Antibody variants against a DUF5615 family PIN-like protein

The target was a DUF5615 family PIN-like protein from Synechococcus elongatus.

Target sequence: MKLLIDENLSPLLAQYAEQRRGYIAEAVHNIGFKRTSDEEIFAYAITHQQVVVTINYKDFLYLAQRLDPHPGVIVIREAGLSRSQQWERLDAALEYLEDLGTDLINQILEVKGIAEFRILQIPPL

Starting Fv, numbered sequentially along each chain: VH: EVQLVESGGGLVKPGGSLKLSCAASGFDFSDYLMSWVRQTPEKRLEWVAMINYNGRRKYYPDSVKGRFTISRDNAKNTLYLQMSSLRSEDTAMYYCARVGGAFRLAYWGQGTLVTVSA VL: DIQMTQSPASQSASLGESVTITCLASQTVSYLLAWYQQKPGKSPQLLIYAVDKLADGVPSRFSGSGSGTKFSFKISSLQAEDFVSYYCQQAGNGRITFGGGTKLEIK

A model of the two together, with the target as the first chain:
């Protein structure tokens, strides 16, 4: 699984995902996008086979319904998280996905807390 | 400067046990996925263990599963490999390696030699 | 586990020539493929990761390509220091396996 960290999350999450868990990860902040819509971010992620990590649930839900097949989206639903807390949620989400042994193709993983996850099929089957 | 220094190798009889250590310096050890890789006398490279940054997840090939245990002490910046039920085919140079994204092994120690012989 | 068949096992070449080393996987390997160099008496050194990405400080005469089950490693314009051993590595499903190695010898 490859990750793309949305601009509203710390770019250090990409570094942590690589160093701590061995994933390939990029941060939108580091790839030279000057004015980037969520549609442009999602299109980039589809082309590069990346799972988007974001806090923007409604925007990416809308895009995932329209731009399939897609690699998936991880949405952190909690607001106001520090960098350390953002990593705790992403780390727990990645561990949960490892235990399931599945990809996120055409799915959204909602991270509602460190131990609270919901997977949505988007678009619906 | 990233440095990895293995120790604890030696001669051991079949069925014996040995614990290897790897002292890490020059980086924040607790931030990294770590691995053990061995090289046989025939020069084949074989991955033998991997452990995530906080020690909660450990991975092994079937050839050593149940016999080898990887562990880490982040307070001491040290990686370990506990080997038991050793066999002649476990004879190798054992390397400590730091793992990066895409599971690349960019940093290796000098190795420590383990010889399993009757 | 995915087996990696690396060929050739040894190769002779002259300074300034180009060589290609191949790894075949027993099943599809995604982008998690790397190439290592090993000098006598030294530990392996990373050259290429993620199929085609150069590791830091690695000269551009080294390149990687491939997809699926077949991957290639090329050295263009061989230098004296390049006549050593090379290994491929896959990490599909988080399980690491290496190719059998290729010893490159000066003609």
């Amino acid at each position: 699984m490859k990750l793309l960290i949305d601009e509203n999350l710390s770019p250090l999450l990409a570094q942590y995902a690589e160093q701590r868990r061995g994933y390939i990860a990029e941060a939108v902040h580091n790839i030279g996008f000057k004015r980037t819509s969520d549609e442009e971010i999602f299109a980039y992620a589809i082309t590069h086979q990346q799972v988007v990590v974001t806090i923007n649930y409604k925007d990416f839900l809308y895009l995932a319904q329209r731009l399939d097949p897609h690699p998936g989206v991880i949405v952190i639903r909690e607001a106001g998280l520090s960098r350390s807390q953002q990593w705790e949620r992403l780390d727990a989400a990645l561990e949960y996905l490892e235990d399931l042994g599945t990809d996120l193709i055409n799915q959204i993983l909602e991270v509602k807390g460190i131990a609270e996850f919901r997977i949505l099929q988007i678009p619906p089957l | 400067e990233v440095q990895l220094v293995e120790s604890g190798g030696g001669l051991v009889k079949p069925g014996g046990s040995l614990k290897l250590s790897c002292a890490a310096s020059g980086f924040d050890f607790s931030d990294y996925l770590m691995s053990w890789v061995r090289q046989t006398p025939e020069k084949r490279l074989e991955w033998v263990a991997m452990i995530n940054y906080n020690g909660r997840r450990k991975y092994y090939p079937d050839s050593v599963k149940g016999r080898f245990t990887i562990s880490r002490d982040n307070a001491k910046n040290t990686l370990y490999l506990q080997m038991s039920s050793l066999r002649s085919e476990d004879t190798a140079m054992y390397y400590c390696a730091r793992v990066g994204g895409a599971f690349r092994l960019a940093y290796w120690g000098q190795g420590t030699l383990v010889t399993v012989s009757a | 586990d995915i087996q990696m068949t690396q060929s050739p096992a040894s190769q002779s070449a002259s300074l300034g020539e180009s060589v290609t080393i191949t790894c075949l996987a027993s099943q599809t390997v995604s982008y998690l493929l790397a190439w290592y160099q090993q000098k006598p008496g030294k530990s392996p050194q990373l050259l290429i990761y993620a199929v085609d990405k150069l590791a830091d400080g690695v000269p551009s005469r080294f390149s990687g390509s491939g997809s699926g089950t077949k991957f290639s490693f090329k050295i263009s314009s061989l230098q004296a220091e390049d006549f050593v051993s090379y290994y491929c590595q896959q990490a599909g499903n988080g399980r690491i396996t290496f190719g059998g190695g290729t010893k490159l010898e000066i003609k």

Every structure and binding effect described here was predicted by computation, not measured.

The first variant carried H:N52I in CDR-H2 (H: and L: mark the antibody's heavy and light chains, and unprefixed residues are the target's). The asparagine had only grazed R20 and R21. Predicted affinity was higher, and this became the current lead. The isoleucine rested against R21 and H:Y53 gained a backbone hydrogen bond with R20, although H:Y32 lost its hydrogen bond to Q19. An arginine has a long aliphatic stem, which probably suited a nonpolar neighbor better than an amide.

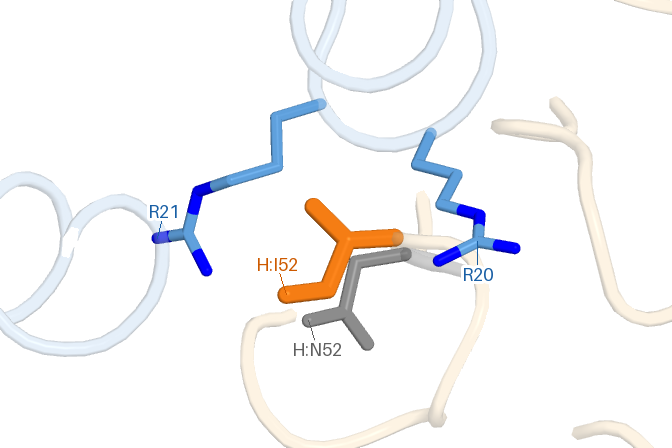
H:N52I beside R20 and R21, with the old side chain in gray, the new one in orange and target residues in blue. In every panel, a dashed line is a polar contact in that particular model; the text goes by what most predictions agree on, which may be fewer bonds.

H:I52V and H:Y53K were then tried together. H:I52 had leaned on R21, while H:Y53 lay against R20, W87 and D91 and hydrogen-bonded to the last two through its side chain. The variant underperformed badly in silico and could not be placed reliably on the target. Trading the ring for a positive charge near R20 and R21 was a plausible cause, but the shorter valine may also have contributed.

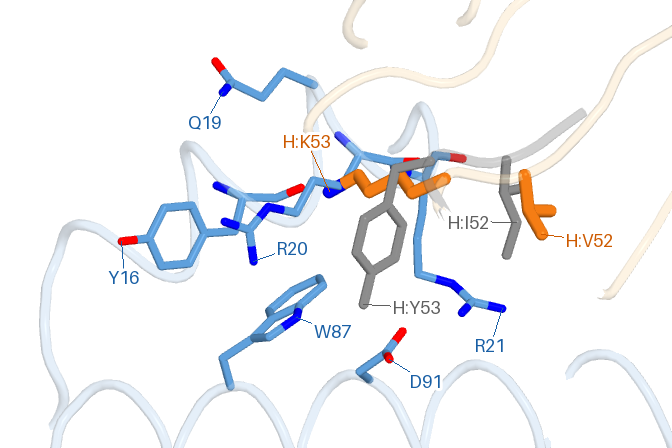
H:I52V and H:Y53K laid onto the earlier pose, near R20, R21, W87 and D91.

In CDR-H3, H:F103Y added a hydroxyl to a ring that just brushed G22. The mutation was predicted to be harmless but no help, and was not kept. The tyrosine sat more closely against G22, which apparently counted for little.

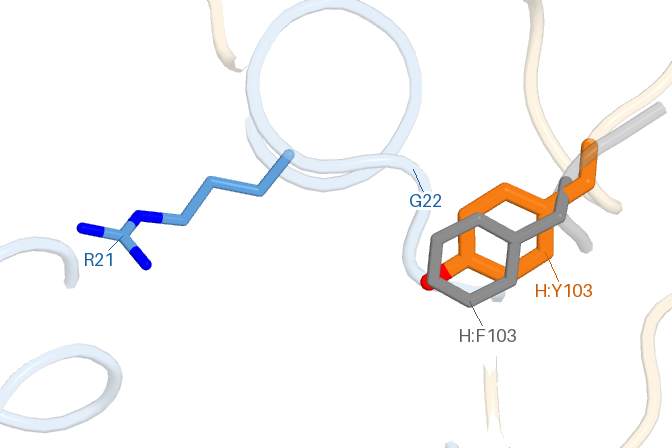
H:F103Y with R21 and G22.

The next variant combined H:Y53N with H:A102L, replacing the tyrosine that spanned R20, W87 and D91 and a CDR-H3 alanine in light contact with I24. The pair was computed to be strongly unfavorable. No dependable binding mode emerged. Asparagine could hardly have matched the ring's reach and leucine may have crowded the loop, but this variant could not separate the two.

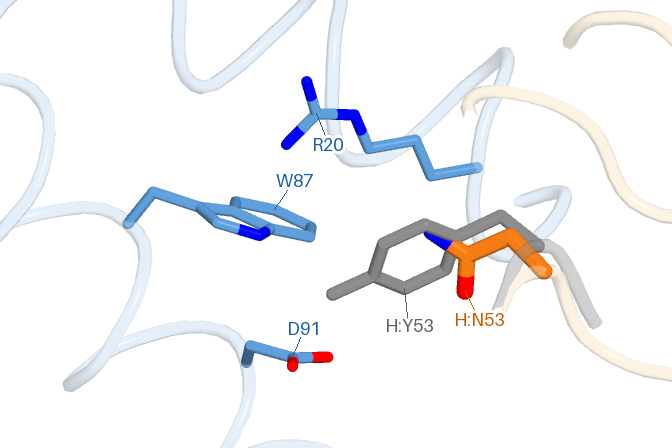
H:Y53N laid onto the earlier pose, with R20, W87 and D91.

H:Y32D changed a CDR-H1 tyrosine that lay against Q19. Predicted affinity was much lower. The aspartate scarcely reached Q19, and a salt bridge gained between H:R56 and E95 did not compensate. Q19 probably needed the broad face of a ring, which a short carboxylate could not offer.

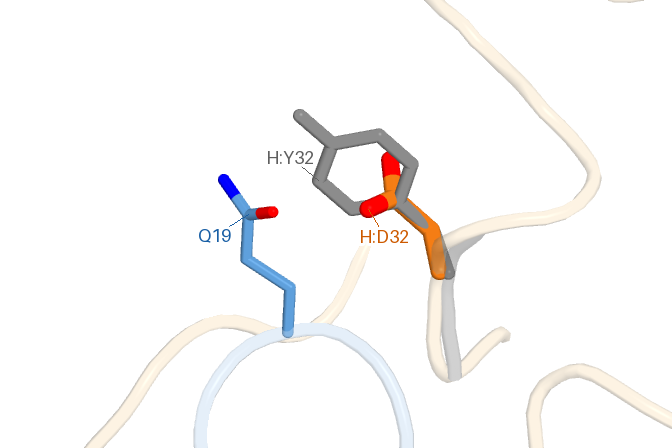
H:Y32D next to Q19.

H:Y53L altered the tyrosine at R20, W87 and D91 with no accompanying mutation. It was predicted to be very harmful, and the complex no longer had a well-defined arrangement. Hydrophobic bulk alone was evidently insufficient. Leucine lacks both the flat ring and the hydroxyl, so it could not have reproduced the side-chain hydrogen bonds to W87 and D91.

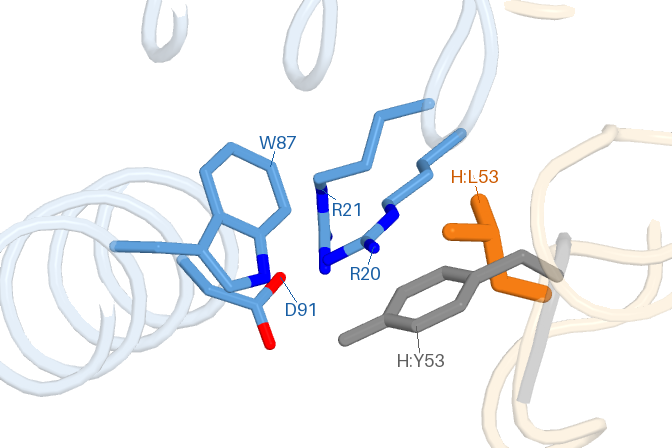
H:Y53L laid onto the earlier pose, among R20, R21, W87 and D91.

H:G101R and H:R104M came together in CDR-H3. The glycine had skimmed E18 and I24, and the arginine had no lasting contact with the target. Predicted affinity was essentially unchanged, so neither was retained. H:R101 only brushed E18, without forming a salt bridge, and H:M104 stayed clear of the target, while H:L33 gained contact with R21. Both positions seemed too peripheral for these side chains to matter much.

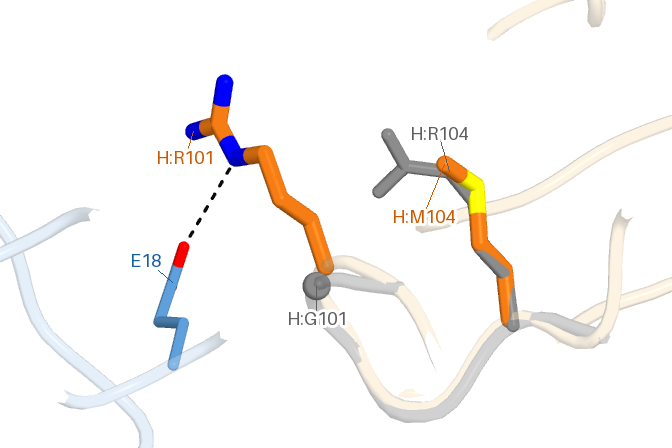
H:G101R and H:R104M with E18, the old binder laid onto the new pose.

H:A102M lengthened the alanine that lightly touched I24. In silico it performed on a par with the current lead, which stayed in place. The methionine made no more of I24 than alanine had, suggesting that the flexible chain was accommodated without finding a pocket.

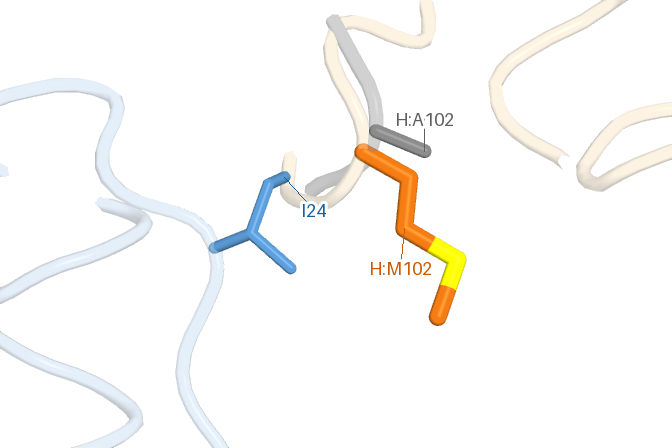
H:A102M near I24, the old binder laid onto the new pose.

In CDR-L3, L:G94Q put a side chain where glycine had made no consistent target contact. This variant outperformed the current lead in silico and replaced it. The glutamine reached the fringes of Y23 and E98, while H:L33 settled against R21 and H:R56 formed a salt bridge with E95. Its own contacts were faint, so the benefit may have come partly from steadying the loop or the way the antibody sat.

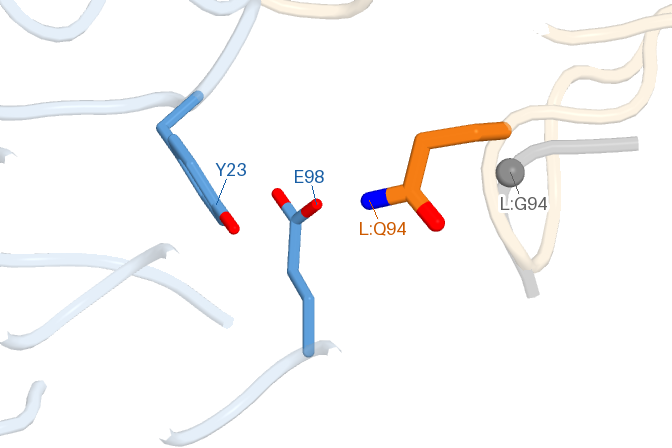
L:G94Q with Y23 and E98.

H:A102L was next tried alone. In the current lead, the alanine made a backbone hydrogen bond with G22 and nestled against I24. The mutation was computed to be unfavorable. Leucine lost both interactions and only grazed E18. Despite some new contacts at Q19 and R21, the salt bridge from H:R56 to E95 and the contact of L:Y31 with K2 also disappeared. Since methionine had been tolerated, albeit in an earlier lead, branching may have been more of a problem than size.

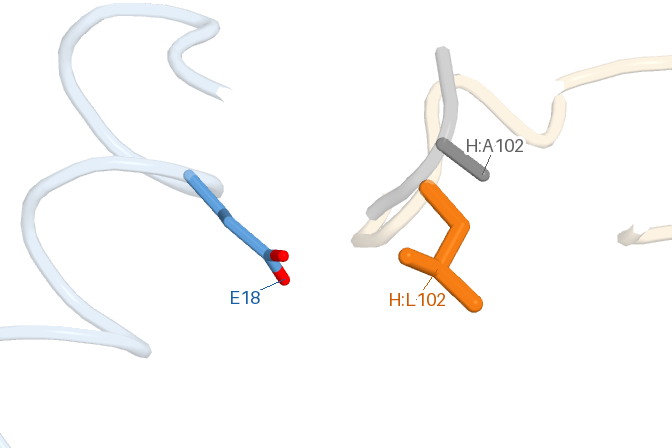
H:A102L with E18, the old binder laid onto the new pose.

H:Y32H put a different ring in place of the tyrosine resting on Q19. It was predicted to be neutral and was not carried forward. Histidine preserved the contact with Q19, and H:R57 shifted its packing from E95 to E98. Set beside the aspartate result, this suggested that a ring mattered more here than the tyrosine hydroxyl.

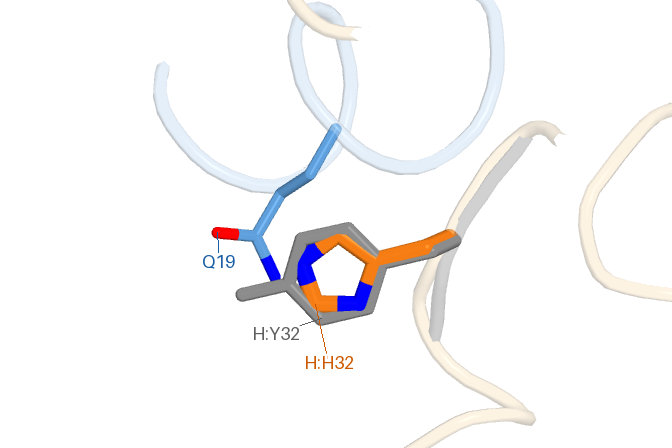
H:Y32H beside Q19.

H:F103Y returned, now with L:N93R. The phenylalanine had been lying against G22, and the CDR-L3 asparagine had no stable contact with the target. Together the mutations were predicted to be helpful, and both entered the current lead. H:Y103 stayed against G22, made a backbone hydrogen bond with it, and also hydrogen-bonded to the backbone of R21. L:R93 just reached G101, and H:Y32 regained its hydrogen bond to Q19. Because H:F103Y had been neutral earlier, the gain could have reflected L:N93R, the combination, or the presence of L:Q94.

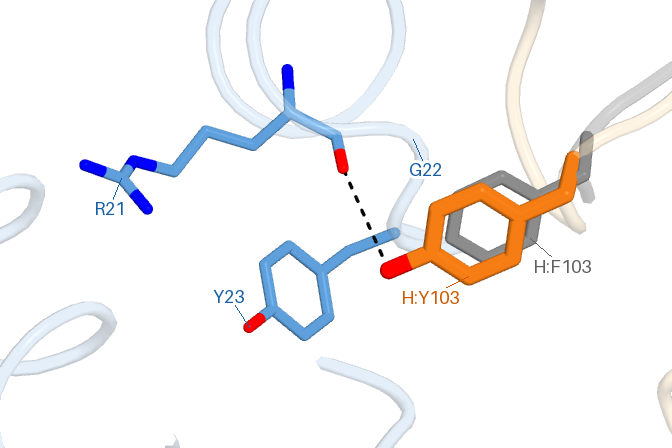
H:F103Y with R21, G22 and Y23.

H:Y53N was then paired with L:Y31P. The heavy-chain tyrosine had lain against R20 and W87 and hydrogen-bonded to W87 and D91. The CDR-L1 tyrosine had covered K2 and I24 and hydrogen-bonded to the backbone of M1. Predicted affinity fell. H:N53 kept only its packing with R20, and L:P31 still met K2 and I24 but lost the bond to M1, while L:L32 gained contact with I24. The missing hydrogen bonds at either site could have accounted for the decline.

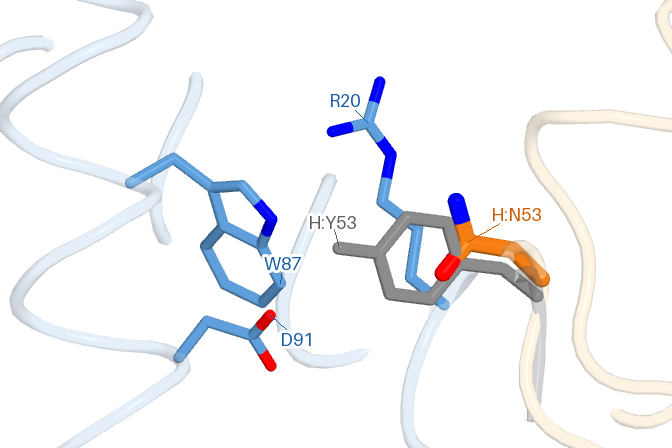
H:Y53N with R20, W87 and D91.

H:L33D replaced a CDR-H1 leucine whose backbone bonded to Q19 and whose side chain lay along R21. The variant fell far short of the current lead in silico, and its position on the target became uncertain. An acid beside an arginine might look attractive, but leucine probably served as a nonpolar support for R21, in a spot where a carboxylate would be costly to shield from water.

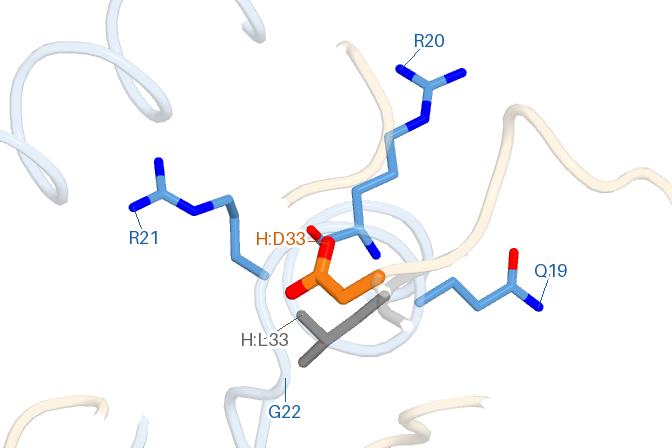
H:L33D with Q19, R20, R21 and G22.

Another variant joined H:Y53R to H:G100A, changing the tyrosine at R20, W87 and D91 and a CDR-H3 glycine that skirted E18 and G22. This combination was predicted to be severely harmful, and it yielded no trustworthy model of the complex. Arginine could in principle have paired with D91, but would also have brought positive charge toward R20 and R21. The added methyl at H:A100 may have been a separate liability.

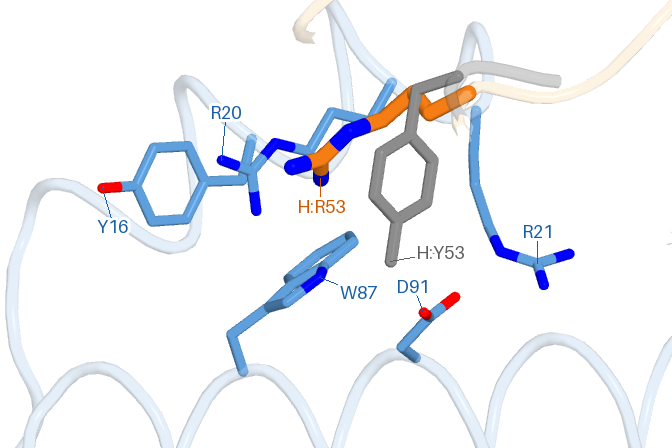
H:Y53R laid onto the earlier pose, near R20, R21, W87 and D91.

H:L33I and H:Y53M exchanged the leucine at Q19 and R21 and the tyrosine at R20, W87 and D91 for other hydrophobic residues. Predicted affinity dropped sharply, and the antibody found no convincing placement. Methionine, like leucine before it, could not have supplied the tyrosine's ring or hydroxyl. Whether the beta-branched H:I33 added to the loss remained unresolved.

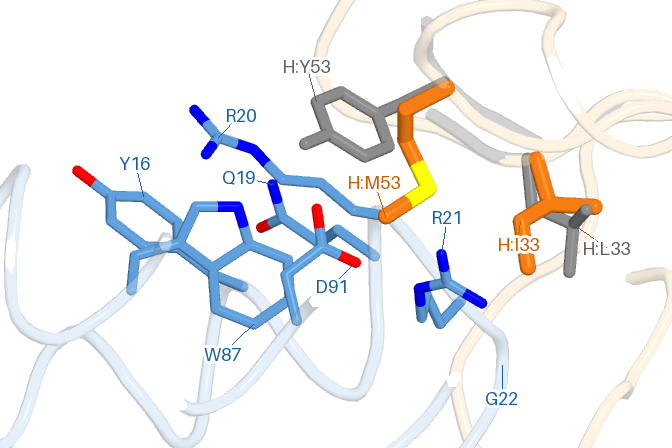
H:L33I and H:Y53M laid onto the earlier pose, with Q19, R20, R21, W87 and D91.

H:I52R placed a charge where the isoleucine now made only glancing contact with R20 and R21. It was computed to be highly unfavorable. The arginine did form salt bridges with E95 and E98, but it sat close to the like-charged R21. H:Y53 lost its backbone hydrogen bond with R20, and H:R56 lost its salt bridge with E95. The new ion pairs apparently came at the expense of a better existing arrangement.

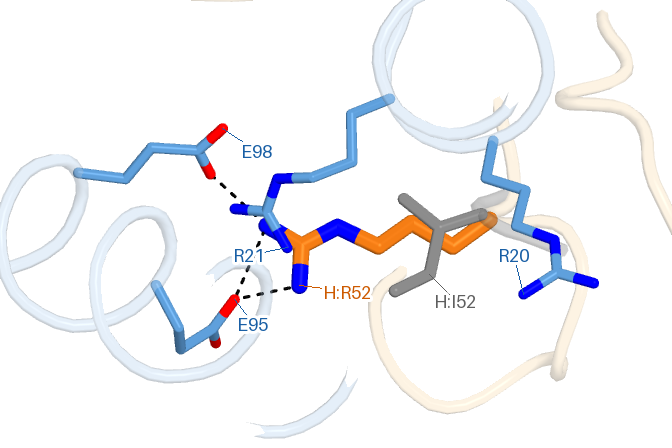
H:I52R among R20, R21, E95 and E98.

The best design overall carried H:N52I, H:F103Y, L:N93R and L:G94Q. It far outperformed the starting antibody in silico, and its interface was predicted with confidence.

Final Fv: VH: EVQLVESGGGLVKPGGSLKLSCAASGFDFSDYLMSWVRQTPEKRLEWVAMIIYNGRRKYYPDSVKGRFTISRDNAKNTLYLQMSSLRSEDTAMYYCARVGGAYRLAYWGQGTLVTVSA VL: DIQMTQSPASQSASLGESVTITCLASQTVSYLLAWYQQKPGKSPQLLIYAVDKLADGVPSRFSGSGSGTKFSFKISSLQAEDFVSYYCQQAGRQRITFGGGTKLEIK

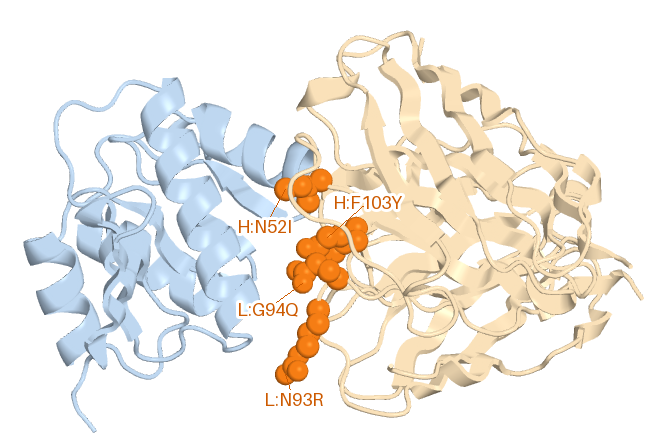
The whole final complex, with the target in pale blue, the binder in pale orange and the side chains that differ from the start as orange spheres.

Taken together, the predictions favored a binder that gripped the target's backbone from Q19 to G22, through H:L33, H:Y53, H:A102 and H:Y103. They most consistently favored tyrosine at H:53, where it linked R20 to W87 and D91. Every variant without it underperformed in silico, although only the leucine substitution was tested alone. They also favored a ring at H:32 against Q19, either tyrosine or histidine, and nonpolar side chains near R21, namely leucine at H:33 and isoleucine at H:52. Alanine sufficed at H:102 beside I24, and H:103 accepted either phenylalanine or tyrosine.

Around this core, the modelled interface paired H:D31 with R20 and set H:R56 and H:R57 against the acidic helical face formed by D91, E95, E98 and D99, with H:Y59 hydrogen-bonding to E98. Those binder positions were never varied, so their importance was inferred from contacts alone. On the light chain, L:Y31 covered M1, K2 and I24, and glutamine was favored over glycine at L:94, next to E98. The predictions argued against aspartate at H:32 or H:33, arginine at H:52, leucine at H:102 and giving up the tyrosine at H:53, and they gave no reason to pursue new salt bridges at the cost of existing backbone hydrogen bonds.